# Fitting a Nanobody to a Metal-Responsive Regulator

How can a binder cover a surface where acidic, basic and oily side chains lie close together? Burying the oily groups is favorable, but their charged neighbors need partners to replace the water they lose. This is the problem posed by our target, a heavy metal-responsive transcriptional regulator from Gammaproteobacteria.

Target sequence: MYKIGQLAKAENITVEALRFYDQQGILSPGLRADNGYRLYSEDDRVRLRFIQSAKNLGFTLKEVKELLDIKVEKGAHTCGEVKYIAEHKLADIQQKIQQLQRFETTLKKVVATCCGGPESAEHCSILEAIEEKVA

Starting nanobody: QVQLVESGGGLVQAGGSLRLSCVVSGSVPSRNELGWYRQAPGKQRELVAAIDSKGNIGYVDSVKGRFTISKDNAKKTVYLQMNSLKPEDTADYFCNLIQFRGGITKVWGQGTQVTVSS

In silico complex, binder last:
Amino acid sequence: MYKIGQLAKAENITVEALRFYDQQGILSPGLRADNGYRLYSEDDRVRLRFIQSAKNLGFTLKEVKELLDIKVEKGAHTCGEVKYIAEHKLADIQQKIQQLQRFETTLKKVVATCCGGPESAEHCSILEAIEEKVA
Amino acid sequence: QVQLVESGGGLVQAGGSLRLSCVVSGSVPSRNELGWYRQAPGKQRELVAAIDSKGNIGYVDSVKGRFTISKDNAKKTVYLQMNSLKPEDTADYFCNLIQFRGGITKVWGQGTQVTVSS
């Protein structure tokens, strides 16, 4: 069992992150010691590791909460529910990849047209190209 | 393999007491956490009390001051003394072991029913 500071140190995250998870109802210290300190159980540490792993894969906190609810009550949920969440995330990632690829293509063209010389930035084709996209 | 066997459940009137026992069989690593969970009909299983191998003890607010968790290492038994029982304490009570053996593993008992009548 852990106080908030001990758990944060053990999992190399901030106390503020744990407080945020508590406020969001994702992970809360459910126990109290005799002296009134709030305690995280070892099961809470396992849940925190799952939260951090899912975040590293790019899931939002809402998606992480849905996955945690399934993990706790596997008998009440289907593999199709997990697949649906993952497919939605995959589609989001694919859209972001396409956006980044379009930006890469545009920037390659802009960079290729700029000589990179000592000229004034007022005449820079890169800045002009950026200004045109704001319109 | 580690096994957990609960006993001591039953029917009791409000204000009464029960003592639950959980006997742990098999080899348990020195680093562990033992807990009592409960599940009321139609509700999710919830942690009620825990004791770790360092001797730290914690309770959920709804039972603090009424329930006491303890363990006897010689008998490999964890206890839950439940005093001043309320109808809201009616549930299946489960013993749980979290152990560190090359990773984190959980072991559950079969449960023991506690019914508190008003």
């Amino acid at each position: 069992m852990y106080k908030i500071g001990q758990l944060a140190k053990a999992e190399n995250i901030t106390v503020e992150a744990l407080r945020f998870y508590d406020q969001q109802g994702i992970l809360s210290p459910g126990l109290r010691a005799d002296n009134g300190y709030r305690l995280y159980s070892e099961d809470d540490r396992v849940r925190l590791r799952f939260i951090q792993s899912a975040k590293n894969l790019g899931f939002t906190l809402k998606e992480v909460k849905e996955l945690l609810d399934i993990k706790v009550e596997k008998g009440a949920h289907t593999c199709g529910e997990v697949k649906y969440i993952a497919e939605h995330k995959l589609a989001d990632i694919q859209q972001k990849i396409q956006q980044l690829q379009r930006f890469e293509t545009t920037l390659k063209k802009v960079v290729a047209t700029c000589c990179g010389g000592p000229e004034s930035a007022e005449h820079c084709s890169i800045l002009e190209a950026i200004e045109e996209k704001v319109a | 393999q580690v096994q957990l066997v609960e006993s001591g459940g039953g029917l009791v009137q409000a204000g009464g007491s029960l003592r639950l026992s959980c006997v742990v069989s098999g080899s348990v690593p020195s680093r562990n956490e033992l807990g009592w969970y409960r599940q009321a009909p139609g509700k999710q299983r919830e942690l009620v009390a825990a004791i770790d191998s360092k001797g730290n003890i914690g309770y959920v607010d709804s039972v603090k001051g009424r329930f006491t968790i303890s363990k006897d290492n010689a008998k490999k038994t964890v206890y839950l003394q439940m005093n001043s029982l309320k109808p809201e304490d009616t549930a299946d009570y489960f013993c749980n072991l979290i152990q560190f053996r090359g990773g984190i593993t959980k072991v559950w008992g079969q449960g023991t029913q506690v019914t508190v009548s008003s």

Every structure here, and every gain, loss or lack of effect, is computed rather than measured. Numbering is sequential along each chain, not by an antibody scheme. All replacements are in the binder, and each mutant is compared with the working design, the best so far.

## 1. Position 31

Binder Arg31, in CDR1, hydrogen-bonds to target Tyr2 but lies near the similarly charged target Arg45. What follows from changing arginine 31 to tyrosine?

Prediction: The replacement is predicted to be neutral and is not kept. Tyr31 makes no lasting contact, so relief from repulsion may offset the lost bond.

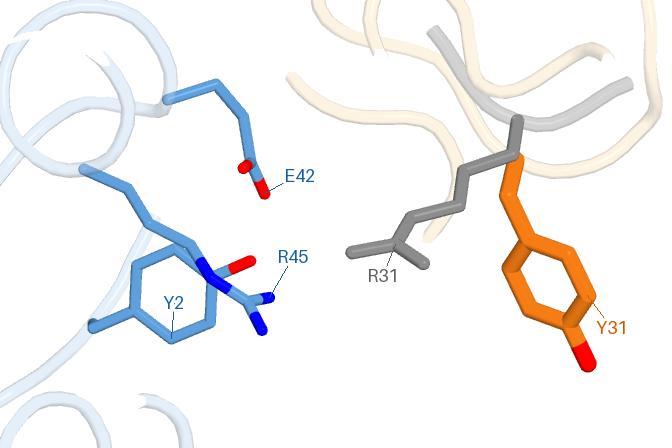
Arginine 31 to tyrosine, with the old side chain gray, the new one orange, and target Tyr2, Glu42 and Arg45 blue. Each close-up shows one of several predicted models, with close polar atoms joined by dashes; the text goes by what most predictions agree on, which may be fewer bonds.

## 2. Position 54

Binder Lys54, in CDR2, has no consistent target partner. Does a charge reversal, lysine 54 to aspartate, matter?

Prediction: Modelled affinity stays about level, and the working design stands. Asp54 also lacks a partner, which probably explains the indifference.

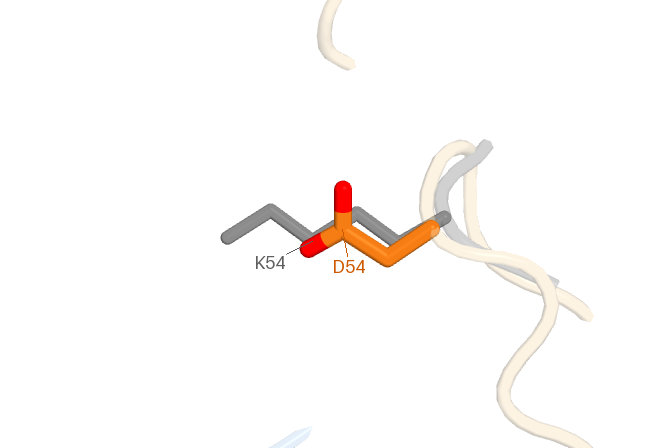
Lysine 54 to aspartate, with no target residue near enough to show.

## 3. Position 57

In CDR2, binder Ile57 grazes target Met1, Arg32, Ala33 and Leu39. How does isoleucine 57 to tryptophan fare?

Prediction: The mutant is expected to be a weaker binder, so Ile57 stays. Trp57 only skims target Met1, Ala33, Asp34 and Leu39, apparently adding bulk without useful packing.

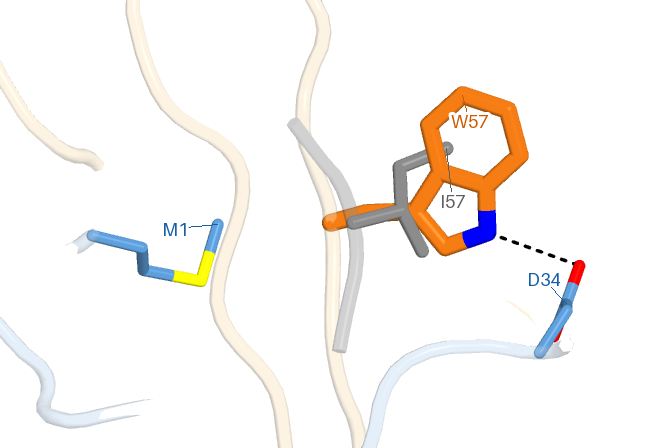
Isoleucine 57 to tryptophan, beside target Met1 and Asp34.

## 4. Positions 33, 57, 58 and 104

Binder Glu33 hydrogen-bonds to the backbone of target Met1 and Glu42. Binder Ile57 and Gly58 brush the target around Met1 and Leu39, while Ile104 rests on target Val46. What if we change glutamate 33 to leucine, isoleucine 57 to tryptophan, glycine 58 to valine and isoleucine 104 to glutamine?

Prediction: Predicted affinity decreases sharply, and nothing is kept. No reliable complex emerges. Leucine cannot make glutamate's side-chain hydrogen bonds, but the other replacements may share the blame.

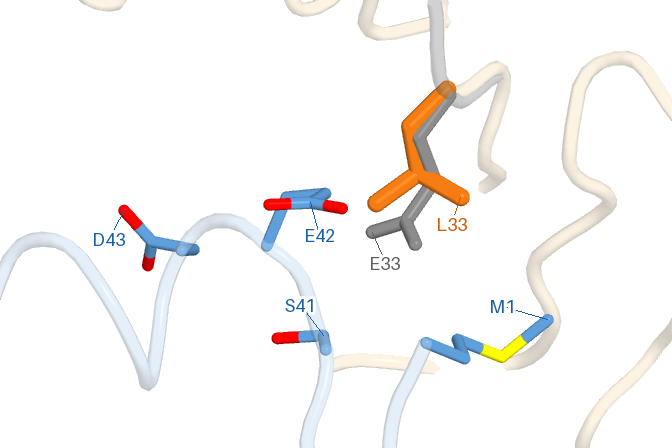
Glutamate 33 to leucine, overlaid on the earlier pose with target Met1, Ser41, Glu42 and Asp43.

## 5. Position 31

Binder Arg31 still bonds to target Tyr2, close to target Arg45. What does a smaller side chain, arginine 31 to threonine, do?

Prediction: The expected effect is neutral, and Arg31 remains. Like tyrosine, threonine finds no stable contact, suggesting that this position contributes little overall.

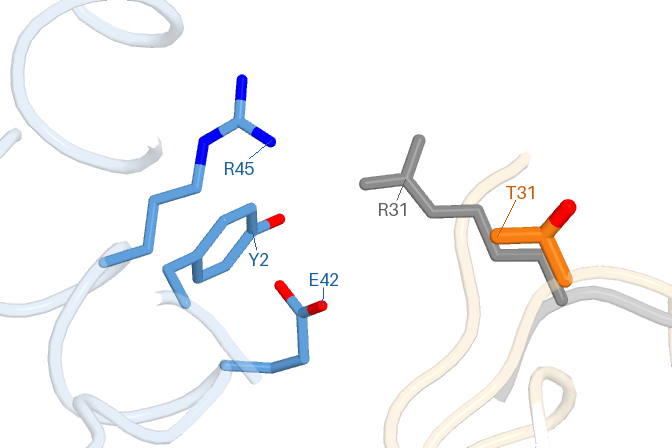
Arginine 31 to threonine, with target Tyr2, Glu42 and Arg45.

## 6. Position 59

The backbone of binder Tyr59, in CDR2, hydrogen-bonds to the backbone of Arg32 in a target strand. What comes of tyrosine 59 to aspartate?

Prediction: By the model, this mutant is less likely to bind, and it is dropped. The nanobody sits differently, and Asp59 holds no steady contact. Although the original bond uses backbone atoms, the side chain may help position them.

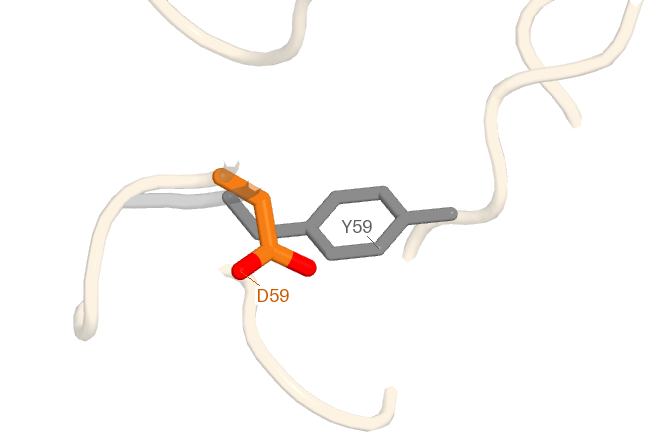
Tyrosine 59 to aspartate, with the old binder overlaid on the new pose and no target residue within drawing range.

## 7. Position 100

In CDR3, binder Phe100 lies against Glu42 of a target helix. What happens on changing phenylalanine 100 to asparagine?

Prediction: The replacement is predicted to be beneficial and enters the working design. Asn100 still lies against target Glu42 and now hydrogen-bonds to its side chain and backbone. An amide plausibly suits this charged neighbor better than an oily ring. Elsewhere, binder Arg31 loses both its bond to target Tyr2 and its closeness to target Arg45.

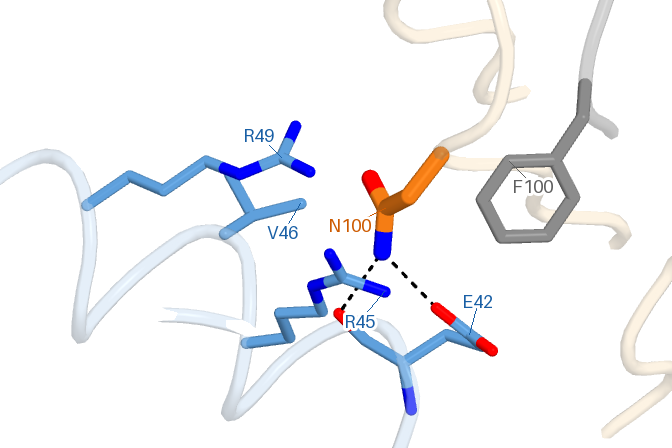
Phenylalanine 100 to asparagine, with the old binder overlaid on the new pose beside target Glu42, Arg45, Val46 and Arg49.

## 8. Positions 33, 53, 100 and 106

Binder Glu33 and Asn100 both bond to target Glu42, binder Ser53 has no regular partner, and binder Lys106 forms a salt bridge with target Asp43. What results from glutamate 33 to isoleucine, serine 53 to threonine, asparagine 100 to phenylalanine and lysine 106 to arginine?

Prediction: The combination is expected to reduce affinity greatly and is discarded. The model cannot place the binder with confidence. Losing the polar groups at 33 and 100 is a plausible cause.

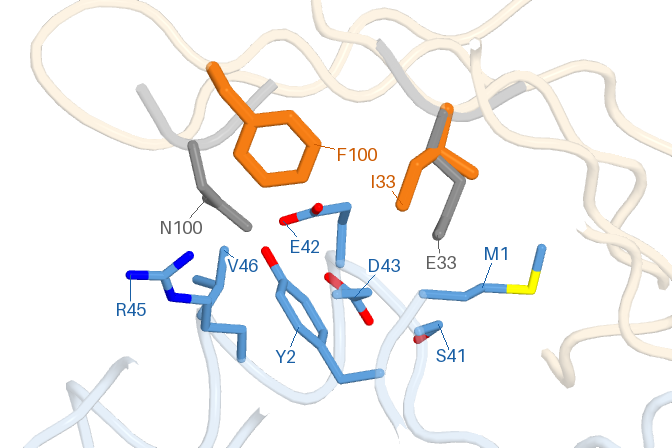
Asparagine 100 to phenylalanine and glutamate 33 to isoleucine, overlaid on the earlier pose near target Met1, Glu42 and Arg45.

## 9. Positions 33, 56, 58 and 104

Binder Glu33 bonds to the target backbone, binder Asn56 and Gly58 lightly touch target Met1, and binder Ile104 meets target Val46. How about glutamate 33 to aspartate, asparagine 56 to leucine, glycine 58 to glutamine and isoleucine 104 to valine?

Prediction: A much weaker binder is expected, so the working design is unchanged. There is no trustworthy pose to inspect. Aspartate may be too short, or position 58 may lack room for a side chain.

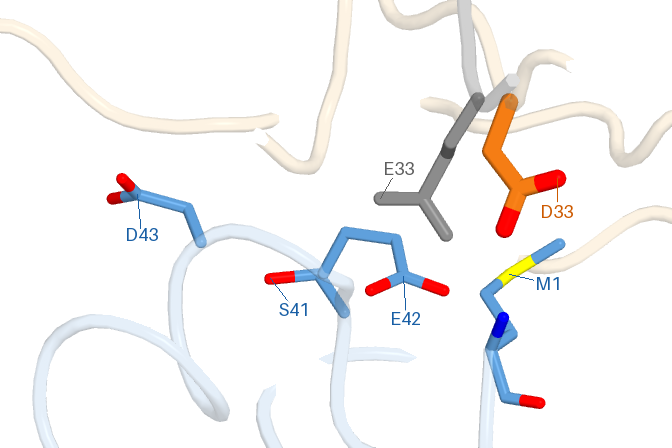
Glutamate 33 to aspartate, overlaid on the earlier pose with target Met1, Ser41, Glu42 and Asp43.

## 10. Positions 56, 101, 104 and 106

Binder Asn56 grazes target Met1, binder Arg101 has no settled contact, and binder Ile104 and Lys106 engage target Val46 and Asp43, respectively. What follows from asparagine 56 to isoleucine, arginine 101 to serine, isoleucine 104 to tyrosine and lysine 106 to arginine?

Prediction: Predicted affinity increases, and this becomes the working design. Ile56 nestles against target Met1, while Tyr104 and Arg106 preserve their predecessors' contacts. Binder Asn100 now leans on target Arg45 and Arg49 and hydrogen-bonds to the latter, although binder Ile98 loses contact with target Asp43. Added packing may explain the gain, but no single replacement can be credited.

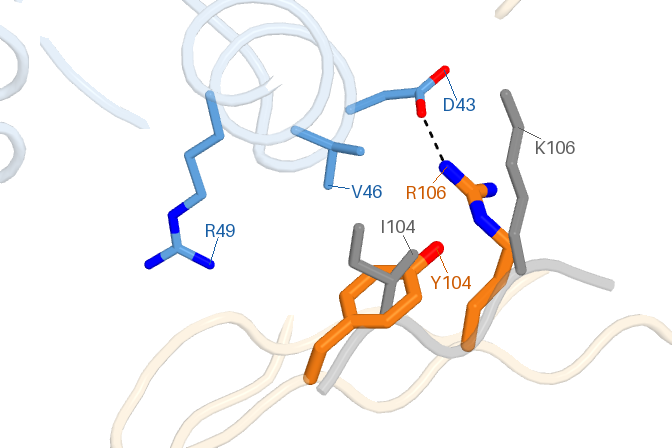
Isoleucine 104 to tyrosine and lysine 106 to arginine, with target Asp43, Val46 and Arg49.

## 11. Positions 33, 58, 59 and 100

Binder Glu33, Tyr59 and Asn100 all hydrogen-bond to the target backbone, and binder Gly58 skims the target around Leu31. What is the effect of glutamate 33 to arginine, glycine 58 to proline, tyrosine 59 to methionine and asparagine 100 to arginine?

Prediction: The set is predicted to be strongly deleterious and is not adopted. No dependable pose appears. Arg100 could repel target Arg45 and Arg49, Arg33 cannot accept hydrogen bonds as glutamate does, and proline may distort CDR2.

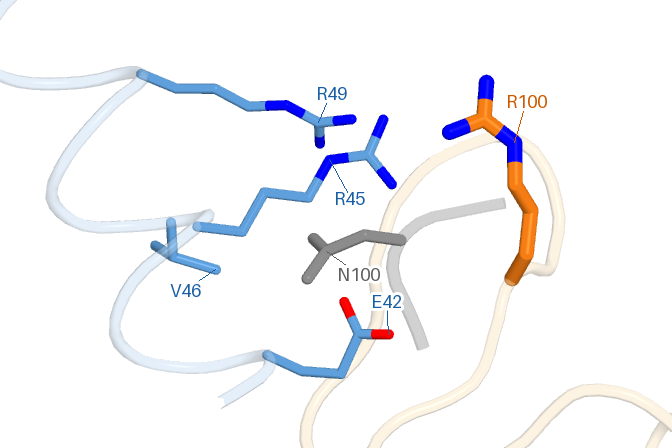
Asparagine 100 to arginine, overlaid on the earlier pose with target Glu42, Arg45, Val46 and Arg49.

## 12. Positions 33, 52, 56 and 104

Binder Glu33 and Asp52 bond to the backbone of target Met1, which binder Ile56 also contacts. Binder Tyr104 covers target Val46. What if we combine glutamate 33 to aspartate, aspartate 52 to tyrosine, isoleucine 56 to leucine and tyrosine 104 to threonine?

Prediction: The model makes binding far less likely, and none is retained. The binder's placement is uncertain, perhaps because several partners of target Met1 change at once.

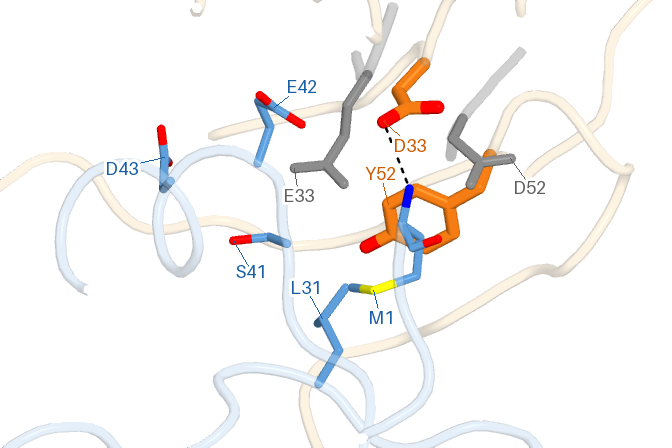
Glutamate 33 to aspartate and aspartate 52 to tyrosine, near target Met1, Leu31 and Glu42.

## 13. Position 52

Binder Asp52, in CDR2, sits against target Met1 and bonds to its backbone. What does aspartate 52 to tryptophan do alone?

Prediction: Computed affinity decreases steeply, so Asp52 stays. Trp52 loses the bond and merely brushes target Met1 and Glu42. A compact hydrogen-bond acceptor seems to suit this spot better than a large ring.

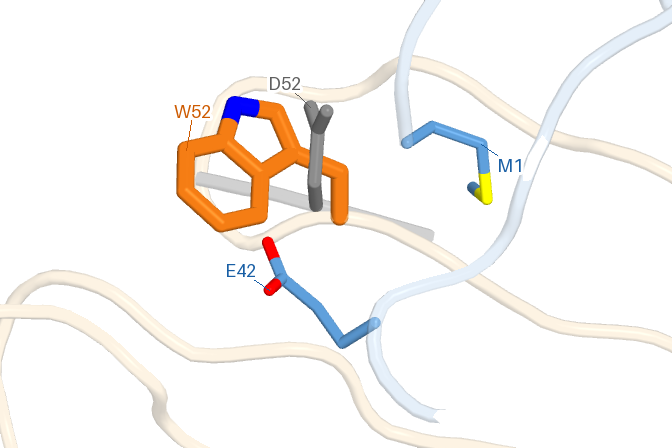
Aspartate 52 to tryptophan, beside target Met1 and Glu42.

## 14. Positions 52, 56, 59 and 106

Binder Asp52 and Ile56 contact target Met1, while binder Tyr59 and Arg106 pair with target Arg32 and Asp43, respectively. How do aspartate 52 to serine, isoleucine 56 to arginine, tyrosine 59 to asparagine and arginine 106 to glutamine fare together?

Prediction: They are expected to reduce affinity severely and are set aside. Without a credible pose, disturbed packing at target Met1 and loss of the salt bridge are only possible explanations.

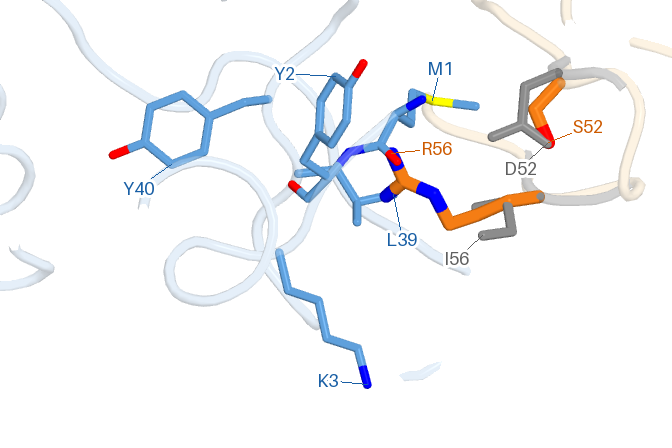
Isoleucine 56 to arginine and aspartate 52 to serine, overlaid on the earlier pose near target Met1, Tyr2 and Lys3.

## 15. Positions 52, 57, 100 and 104

Binder Asp52 bonds to target Met1, which binder Ile57 grazes. Binder Asn100 bonds to target Glu42 and Arg49, and binder Tyr104 rests on target Val46. What comes of aspartate 52 to tyrosine, isoleucine 57 to arginine, asparagine 100 to glutamine and tyrosine 104 to arginine?

Prediction: The combination is predicted to be deleterious and is not kept. Arg57 and Arg104 form salt bridges with target Asp34 and Glu42, respectively, and binder Tyr37 bonds to target Asp43. However, Tyr52 scarcely reaches target Met1, Gln100 has no steady partner, and binder Glu33 loses its hold on target Ser41 and Glu42. The losses apparently outweigh the new pairings.

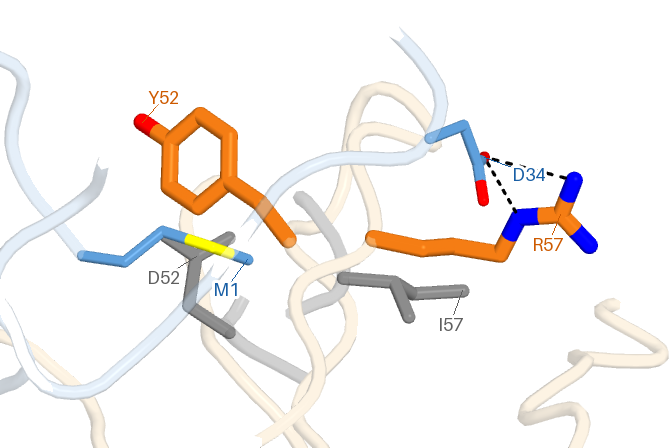
Isoleucine 57 to arginine and aspartate 52 to tyrosine, with target Met1 and Asp34.

## 16. Position 50

Binder Ala50, in CDR2, presses against target Met1. What does adding a hydroxyl, alanine 50 to serine, do?

Prediction: This mutant is expected to be a far weaker binder, and Ala50 is retained. No convincing complex is found. The hydroxyl may crowd the methionine or be buried without a partner.

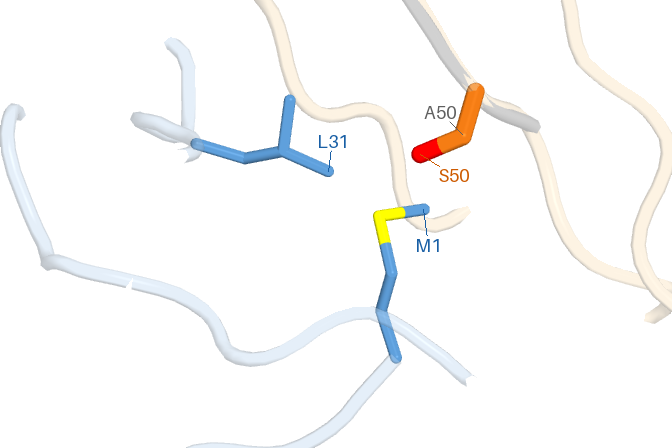
Alanine 50 to serine, overlaid on the earlier pose with target Met1 and Leu31.

## What this target wants

The best design is mutant 10, which carries Ile56, Asn100, Ser101, Tyr104 and Arg106. It is predicted to bind far better than the start, with moderate confidence in the modelled interface.

Final sequence: QVQLVESGGGLVQAGGSLRLSCVVSGSVPSRNELGWYRQAPGKQRELVAAIDSKGIIGYVDSVKGRFTISKDNAKKTVYLQMNSLKPEDTADYFCNLIQNSGGYTRVWGQGTQVTVSS

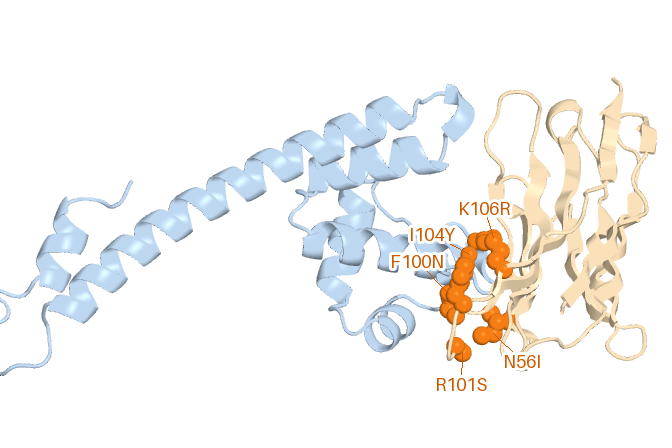
The final complex, with the target pale blue, the binder pale orange and side chains that differ from the start as orange spheres.

Around target Met1, the predictions favor a small nonpolar binder Ala50 and a compact acceptor in Asp52, both supported by single replacements. Binder Glu33 adds hydrogen bonds to the target backbone and Ile56 adds oily packing, though neither is tested alone.

Along the target helix, they favor a short amide, binder Asn100, reaching target Glu42 and Arg49. The best design also has a packing side chain at binder 104 for target Val46 and a positive one at 106 for target Asp43. At the target strand, binder Tyr59 is preferred to aspartate, and the untested framework residues Leu47, Asp61 and Lys64 meet target Leu31, Arg32 and Ala33.

The predictions argue against large rings at binder 52, tryptophan at 57, serine at 50 and changing several hydrogen-bonding residues together. Replacements at 31 and 54 offer little, and new salt bridges need not repay the loss of well-placed hydrogen bonds.